Biochemist: The target is arsenate reductase from Campylobacterales.

Target sequence: MKLYGIINCGSVKKAMNFLDSRHIKYEFIDLKKQPPHIDKITSWVKKAGVDVVLNTKGMTYKKLSLAKENLTQEQKIQKMSEFPLLIKRPVIEYNENLIIGFDEIHYQNIFG

Starting minibinder: QDLSEEFLELLKDIDDYDVEDMTMDDFEDMRDDLRQFKDEFTRREIRKLKKKLKKMKKKYKKLMKKLKKKKKKKKQ

Predicted structure:
Amino acid sequence: MKLYGIINCGSVKKAMNFLDSRHIKYEFIDLKKQPPHIDKITSWVKKAGVDVVLNTKGMTYKKLSLAKENLTQEQKIQKMSEFPLLIKRPVIEYNENLIIGFDEIHYQNIFG
Amino acid sequence: QDLSEEFLELLKDIDDYDVEDMTMDDFEDMRDDLRQFKDEFTRREIRKLKKKLKKMKKKYKKLMKKLKKKKKKKKQ
């Protein structure tokens, strides 16, 4: 199981604390130090939809003024490869599933 | 000392957020993004963004409290 995020992010800390409390093993991948390749982001978008993967509520989205640009899905994927903070955090790859963001109830349903 | 045009545009664009459509996790995401801006904005600019976010969060909590009261009255 791989968990993508940023160390001092509140939602990532909540996810890691949840998994650690249940003794669930994962590999942490830092989005800034090891930015995902565009192929990885493309696979996430195909699985979950670009509106699920792209963080439009963060300040990075506003800072880049992306709401004004009428971007295509491919352009959004390109932007996420250039600016990994545009990716919702955390991203968990678990078996064949992709889990995006932290929701305690959703995590309880998945991980028990 | 002067506030950058990029900062002023960001501060203006933050006002476009509709607090009614946000969650507490959205405010955490915004705060976490601010931590990543340390190299792009001055300490003064970051402080102003944190104050803005704090005010928005306060408005959000007030609104949720009002909506909770309205929901209880409707069920009566």

Structural biologist: All the structures and binding effects here come from computation, not measurement.

Biochemist: What is your verdict on the first step, Asp16→Asn and Asp26→Ala in the binder: help, hindrance or neither?

Structural biologist: A predicted hindrance, so the start remains the running best. Helices 1 and 2 each lose a negative charge, but neither design docks convincingly, so contacts cannot explain it.

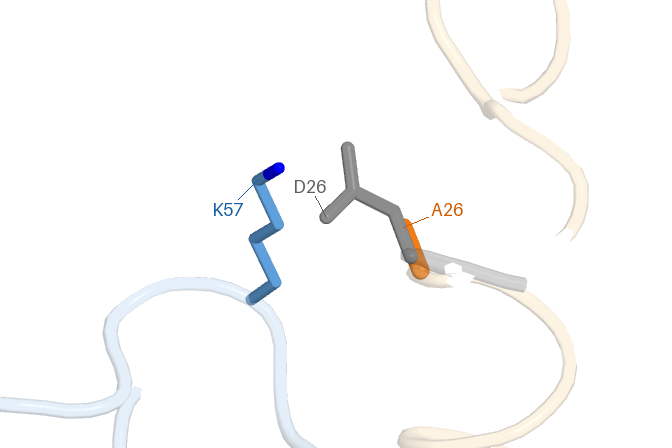
Asp26→Ala with target Lys57; close-ups show old side chains in gray, new ones in orange and target residues in blue. Each close-up shows one of several predicted models, with close polar atoms joined by dashes; the text goes by what most predictions agree on, which may be fewer bonds.

Biochemist: Is the Glu6→Gln, Asp21→Glu variant predicted to bind more strongly?

Structural biologist: No, more weakly, and it is dropped. Helix 1 loses a charge and a loop acid lengthens, again with no reliable structure to interpret.

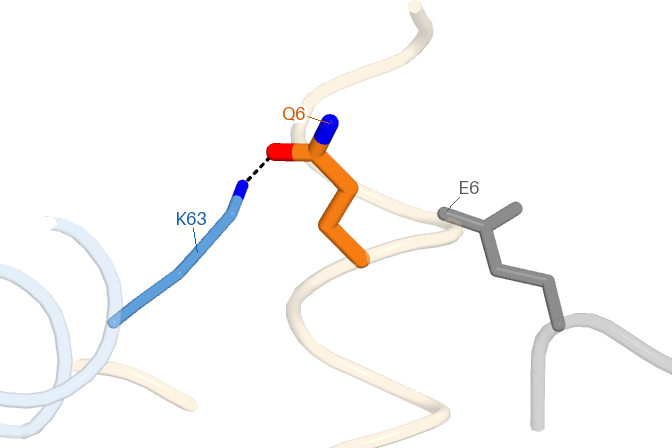
Glu6→Gln with target Lys63, the old binder overlaid on the new pose.

Biochemist: Do Arg31→Glu and Gln36→Glu reduce affinity?

Structural biologist: No, predicted affinity seems steady. Helix 2 becomes more acidic without finding a definite position on the target, and the start stays.

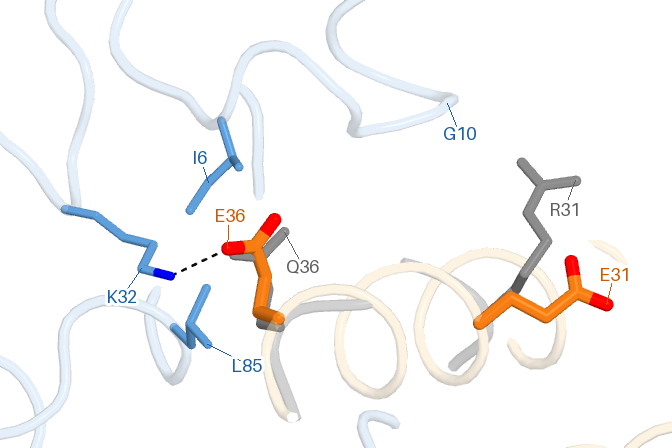
Arg31→Glu and Gln36→Glu with target Ile6, Gly10, Lys32 and Leu85.

Biochemist: Do Met22→Phe, Asp26→Glu and Phe41→Tyr help or hinder?

Structural biologist: They are predicted to hinder, and are discarded. Two loop residues and a helix 2 acid grow larger, but the docking remains too uncertain to say why that hurts.

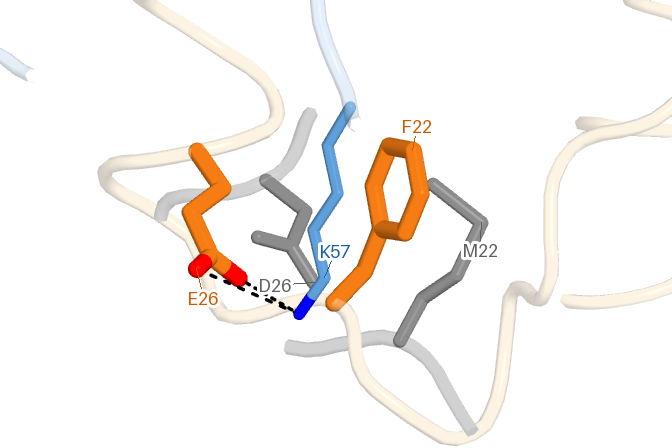
Met22→Phe and Asp26→Glu with target Lys57.

Biochemist: Should Gln1→Asn, Glu28→Asp and Gln36→Glu strengthen binding?

Structural biologist: No, the prediction is comparable. Shortening side chains at the N-terminus and in helix 2, while adding an acid, leaves the placement unresolved. The start stays.

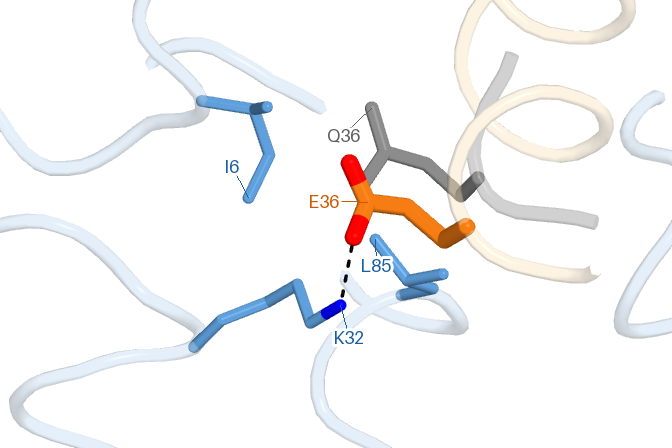
Gln36→Glu with target Ile6, Lys32 and Leu85.

Biochemist: Do Asp29→Asn, Asp32→Ser and Gln36→Glu lower affinity?

Structural biologist: No, predicted affinity rises, making this the running best. A credible complex appears, with all three helix 2 residues engaged. Asn29 lies against target Arg89, hydrogen bonding through and to backbone. Ser32 hydrogen bonds to that arginine and touches target Cys9. Glu36 meets target Leu85 and forms a salt bridge with target Lys32. Glu36 brought no gain in earlier combinations, so the neutral replacements probably matter, though neither is tested alone.

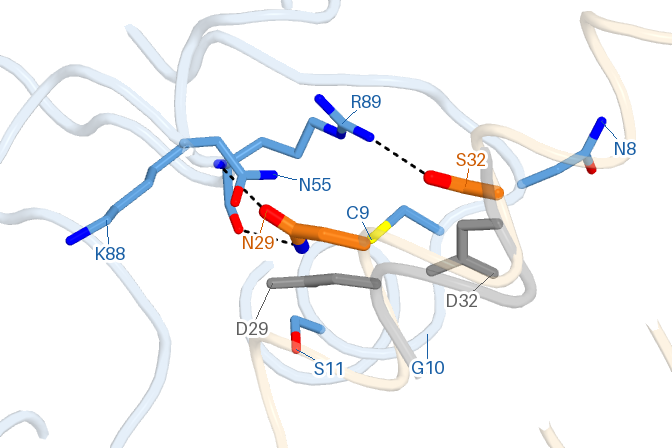
Asp29→Asn and Asp32→Ser with target Asn8, Cys9, Ser11, Asn55 and Arg89.

Biochemist: And your verdict on Leu10→Phe, Ser32→Glu and Leu34→Ala?

Structural biologist: A large predicted hindrance, so they go. The complex is no longer well defined. Leu10 in helix 1 had rested against target Lys62 and Lys63, and Leu34 against target Met59. Phenylalanine may crowd, alanine may leave a gap, and glutamate may be too big for serine's place beside target Cys9 and Arg89.

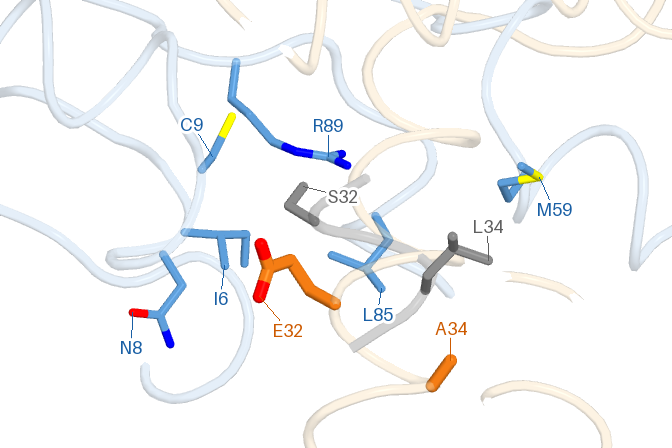
Ser32→Glu and Leu34→Ala with target Cys9, Met59 and Arg89, overlaid on the earlier pose.

Biochemist: Is binding predicted to be stronger with Glu6→Asp, Asp21→Glu and Glu28→Tyr?

Structural biologist: No, much weaker, with no dependable docking, so the running best stands. Glu6 had paired with target Lys63, Asp21 had a backbone hydrogen bond with target Lys57, and Glu28 touched target Gly10. Perhaps the shorter acid cannot reach, or tyrosine is too bulky against that glycine.

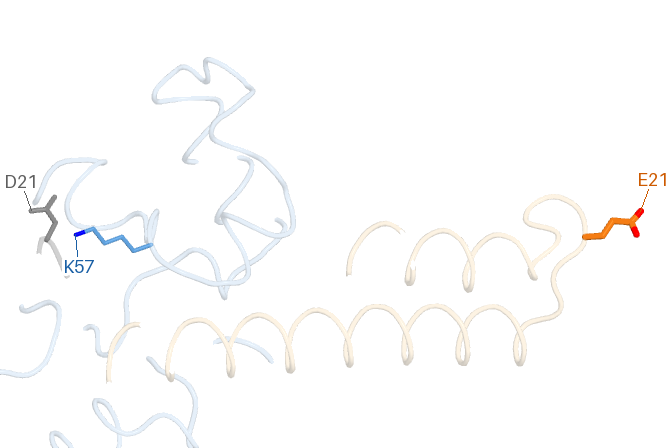
Asp21→Glu with target Lys57, overlaid on the earlier pose.

Biochemist: Do Glu9→Thr and Tyr17→Trp cost affinity?

Structural biologist: Yes, predicted affinity falls sharply, the placement becomes uncertain, and both are dropped. Glu9 in helix 1 only grazed target Lys68. Loop residue Tyr17 lay against target Lys57 and Lys62 and hydrogen bonded to the backbone of target Lys57 and Gly58, which tryptophan may be unable to reproduce.

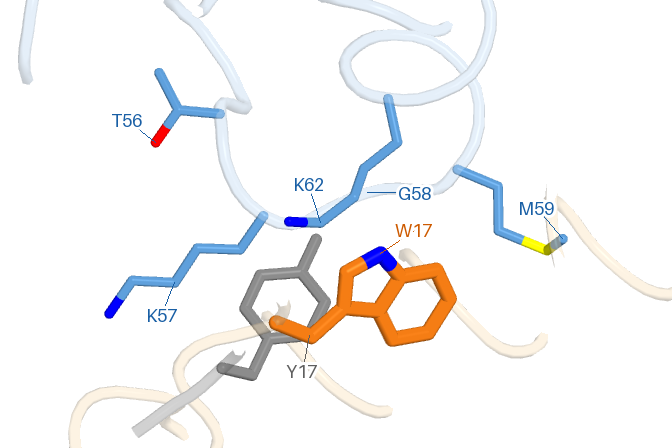
Tyr17→Trp with target Lys57, Gly58, Met59 and Lys62.

Biochemist: Are Glu9→Ser, Asn29→Tyr and Arg35→Lys a help or a hindrance?

Structural biologist: A major hindrance in the prediction, which loses the defined complex, so none is kept. Glu9 contributed little contact, and Arg35 in helix 2 touched target Asn8. My suspicion is that a ring cannot replace Asn29's compact amide against target Arg89.

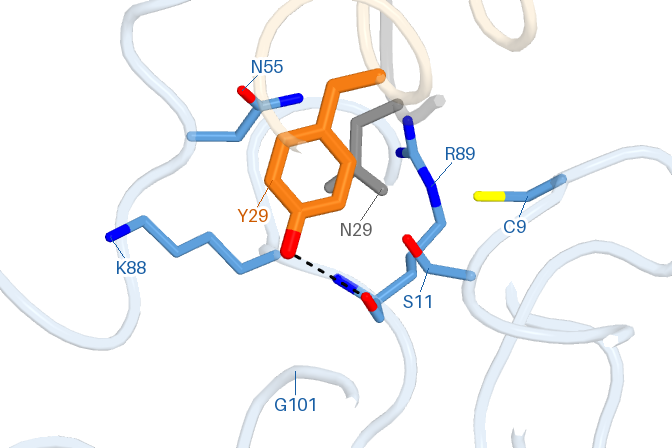
Asn29→Tyr with target Ser11, Asn55, Lys88 and Arg89.

Biochemist: Does the Glu9→Lys, Tyr17→Asp variant bind more strongly?

Structural biologist: Yes, it is predicted to, and becomes the running best. Lys9 hydrogen bonds to target Ser65 and the backbone of target Lys62. Asp17 trades tyrosine's backbone bonds for a salt bridge with that lysine, which binder Ile14 now touches too. Binder Asp21 and Asp26 lose their hydrogen bond and salt bridge, respectively, to target Lys57. The firmer hold around target Lys62 plausibly outweighs that.

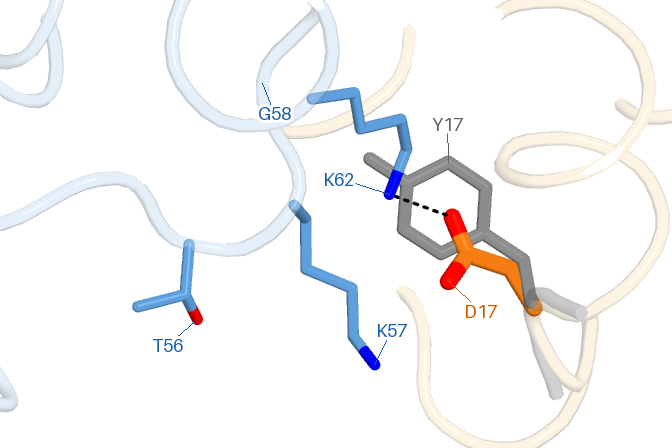
Tyr17→Asp with target Thr56, Lys57, Gly58 and Lys62.

Biochemist: Do Asp25→Tyr, Glu28→Asn and Asn29→Ser reduce affinity?

Structural biologist: Yes, the modelled loss is large, no trustworthy docking remains, and they are set aside. In helix 2, Asp25 had hydrogen bonded to target Ser11 and the backbone of target Phe102, Glu28 touched target Gly10 and Ser11, and Asn29 linked target Asn55 and Arg89. This polar network probably depends on side-chain length and shape.

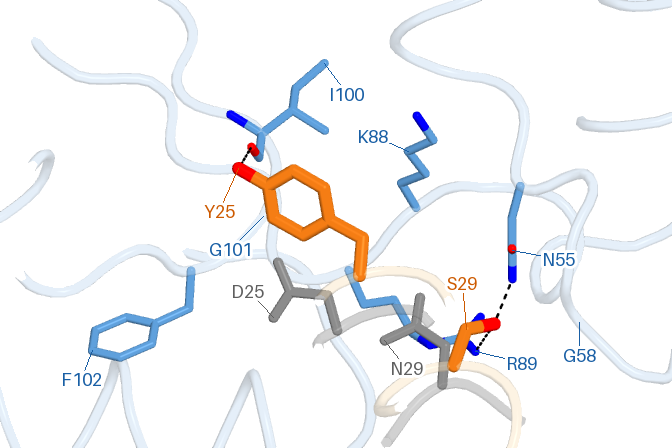
Asp25→Tyr and Asn29→Ser with target Asn55, Arg89, Gly101 and Phe102.

Biochemist: What is your verdict on Lys9→Gln and Asp25→Asn?

Structural biologist: A predicted help, giving a new running best. Gln9 gives up lysine's hydrogen bonds and just brushes target Lys68. Asn25 keeps aspartate's contacts and adds a hydrogen bond to the backbone of target Arg89, while binder Asn29 gains one to target Ser11. An amide can donate hydrogen bonds as well as accept them, which may explain the gain, though the edits are not separated.

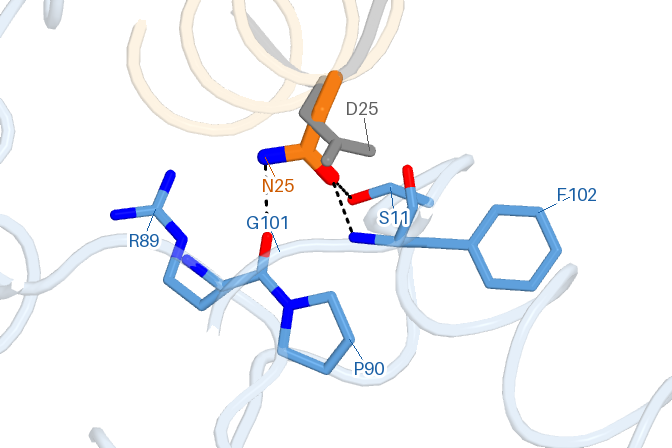
Asp25→Asn with target Ser11, Arg89, Pro90, Gly101 and Phe102.

Biochemist: Are Glu6→Ser, Ile14→Glu and Asp26→Pro predicted to tighten binding?

Structural biologist: No, it appears far weaker and the placement unreliable, so they are dropped. Serine cannot keep Glu6's salt bridge with target Lys63. Glutamate puts a charge where Ile14 in helix 1 nestled against target Met59 and Lys62. Proline replaces a residue touching target Lys57 and could distort helix 2.

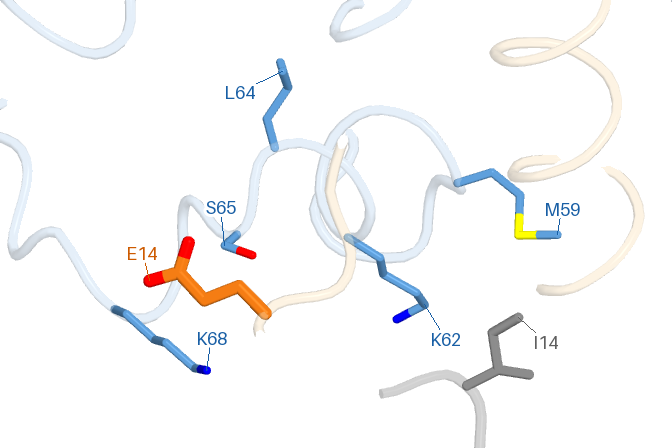
Ile14→Glu with target Met59, Lys62, Leu64 and Ser65, overlaid on the earlier pose.

Biochemist: Do Asp21→Tyr and Asn29→Asp weaken affinity?

Structural biologist: Yes, greatly in the prediction, with no settled complex, so the running best holds. Asp21 hardly reached target Lys57, whereas Asn29 bonded to target Ser11, Asn55 and Arg89. An acid might seem ideal beside arginine, but aspartate's side chain cannot donate a hydrogen bond to a backbone carbonyl. That is my inference, since tyrosine could also contribute.

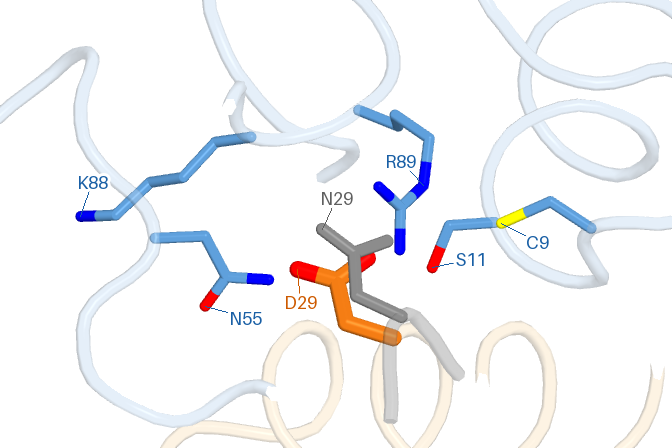
Asn29→Asp with target Cys9, Ser11, Asn55, Lys88 and Arg89.

Biochemist: Help, hindrance or neither for Asp17→Val, Glu28→Asp and Glu36→Lys?

Structural biologist: A severe predicted hindrance, leaving the docking in doubt, and none is retained. Valine cannot form Asp17's salt bridge with target Lys62, and Lys36 would set like charges together at target Lys32. Glu28 had paired with target Lys14, which aspartate might still manage.

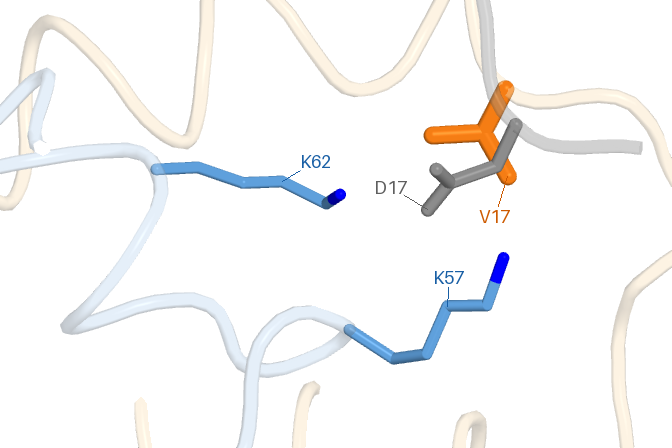
Asp17→Val with target Lys57 and Lys62, overlaid on the earlier pose.

Biochemist: Should Asp13→Ala, Asp21→Lys and Glu28→Asp give stronger binding?

Structural biologist: Yes, predicted binding improves, and this becomes the running best. Ala13 in helix 1 still touches target Lys62, and position 21 remains marginal. Asp28 keeps the salt bridge with target Lys14 and adds hydrogen bonds to the side chain and backbone of target Ser11. Binder Asn29 loses its bond to that serine, while binder Gln9 gains one to target Ser65. The shorter acid seems to fit well, suggesting the previous step's loss came from its companions.

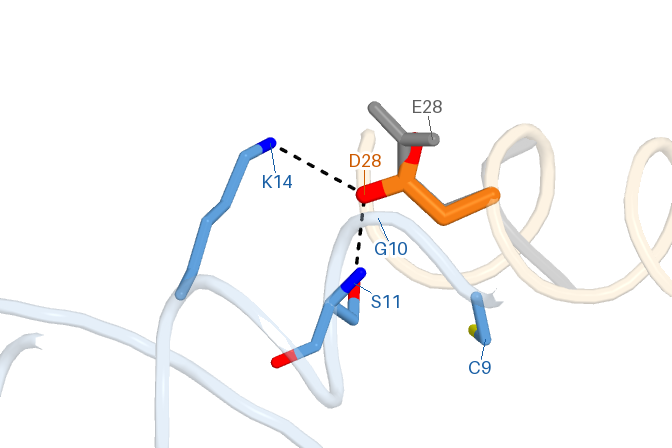
Glu28→Asp with target Cys9, Gly10, Ser11 and Lys14.

Biochemist: Do Ser4→Ala and Gln9→Lys reduce affinity?

Structural biologist: Yes, predicted affinity drops steeply, so both are left out. Position 4, in a loop, has no lasting target contact either way. Gln9 had hydrogen bonded to target Ser65 and the backbone of target Lys62, whereas Lys9 only skims the serine. Lysine made those bonds in an earlier design, so context seems to matter, and the contacts do not fully explain so large a loss.

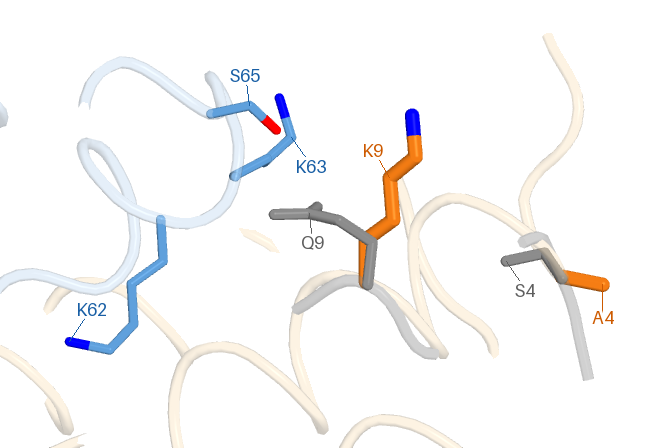
Ser4→Ala and Gln9→Lys with target Lys62, Lys63 and Ser65.

Biochemist: Which design comes out best overall?

Structural biologist: The one from the Asp13→Ala, Asp21→Lys, Glu28→Asp step. It also carries Gln9, Asp17, Asn25, Asn29, Ser32 and Glu36, and is predicted to bind far better than the start, with a well-defined interface.

Final sequence: QDLSEEFLQLLKAIDDDDVEKMTMNDFDNMRSDLREFKDEFTRREIRKLKKKLKKMKKKYKKLMKKLKKKKKKKKQ

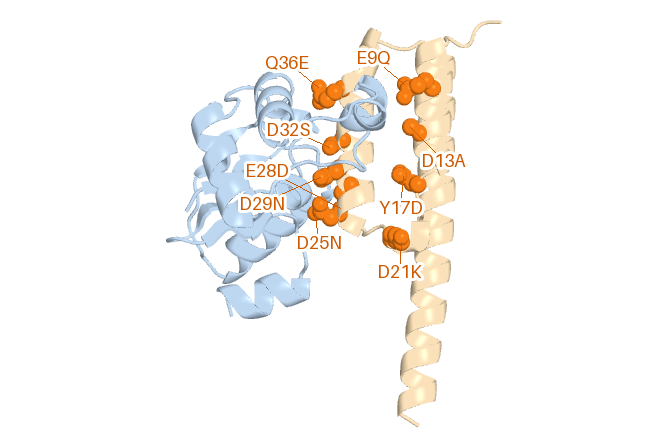
The whole final complex, with the target pale blue, the binder pale orange and side chains that differ from the start as orange spheres.

Biochemist: What does this target want from a binder?

Structural biologist: The predictions favor compact polar side chains along helix 2. Binder Asn25 and Asn29 offer amides to the backbone of target Arg89, and also reach target Ser11, Phe102 and Asn55 between them. Small Ser32 fits beside target Cys9 and Arg89.

They also favor well-placed acids: binder Asp17, Asp28, Asp33, Glu36 and Glu40 pair with target Lys62, Lys14, Arg89, Lys32 and Lys63, respectively. Nonpolar binder residues Ile14, Met30, Leu34, Phe37 and Leu53 surround target Met59, while Leu10 and Phe41 lie against target Lys62 and Lys63, and Gln9 adds hydrogen bonds nearby. Several of these are never varied, so their case rests on the structure alone.

Because the edits come in groups, the warnings are tentative. The predictions argue against aromatic rings at binder positions 25, 28 and 29, acids at 14, 29 and 32, a positive charge at 36, proline at 26 and trimming Leu34. Although this surface is rich in positive charge, the favored design uses neutral amides and serine in the close network around target Arg89, and acids where they can form salt bridges.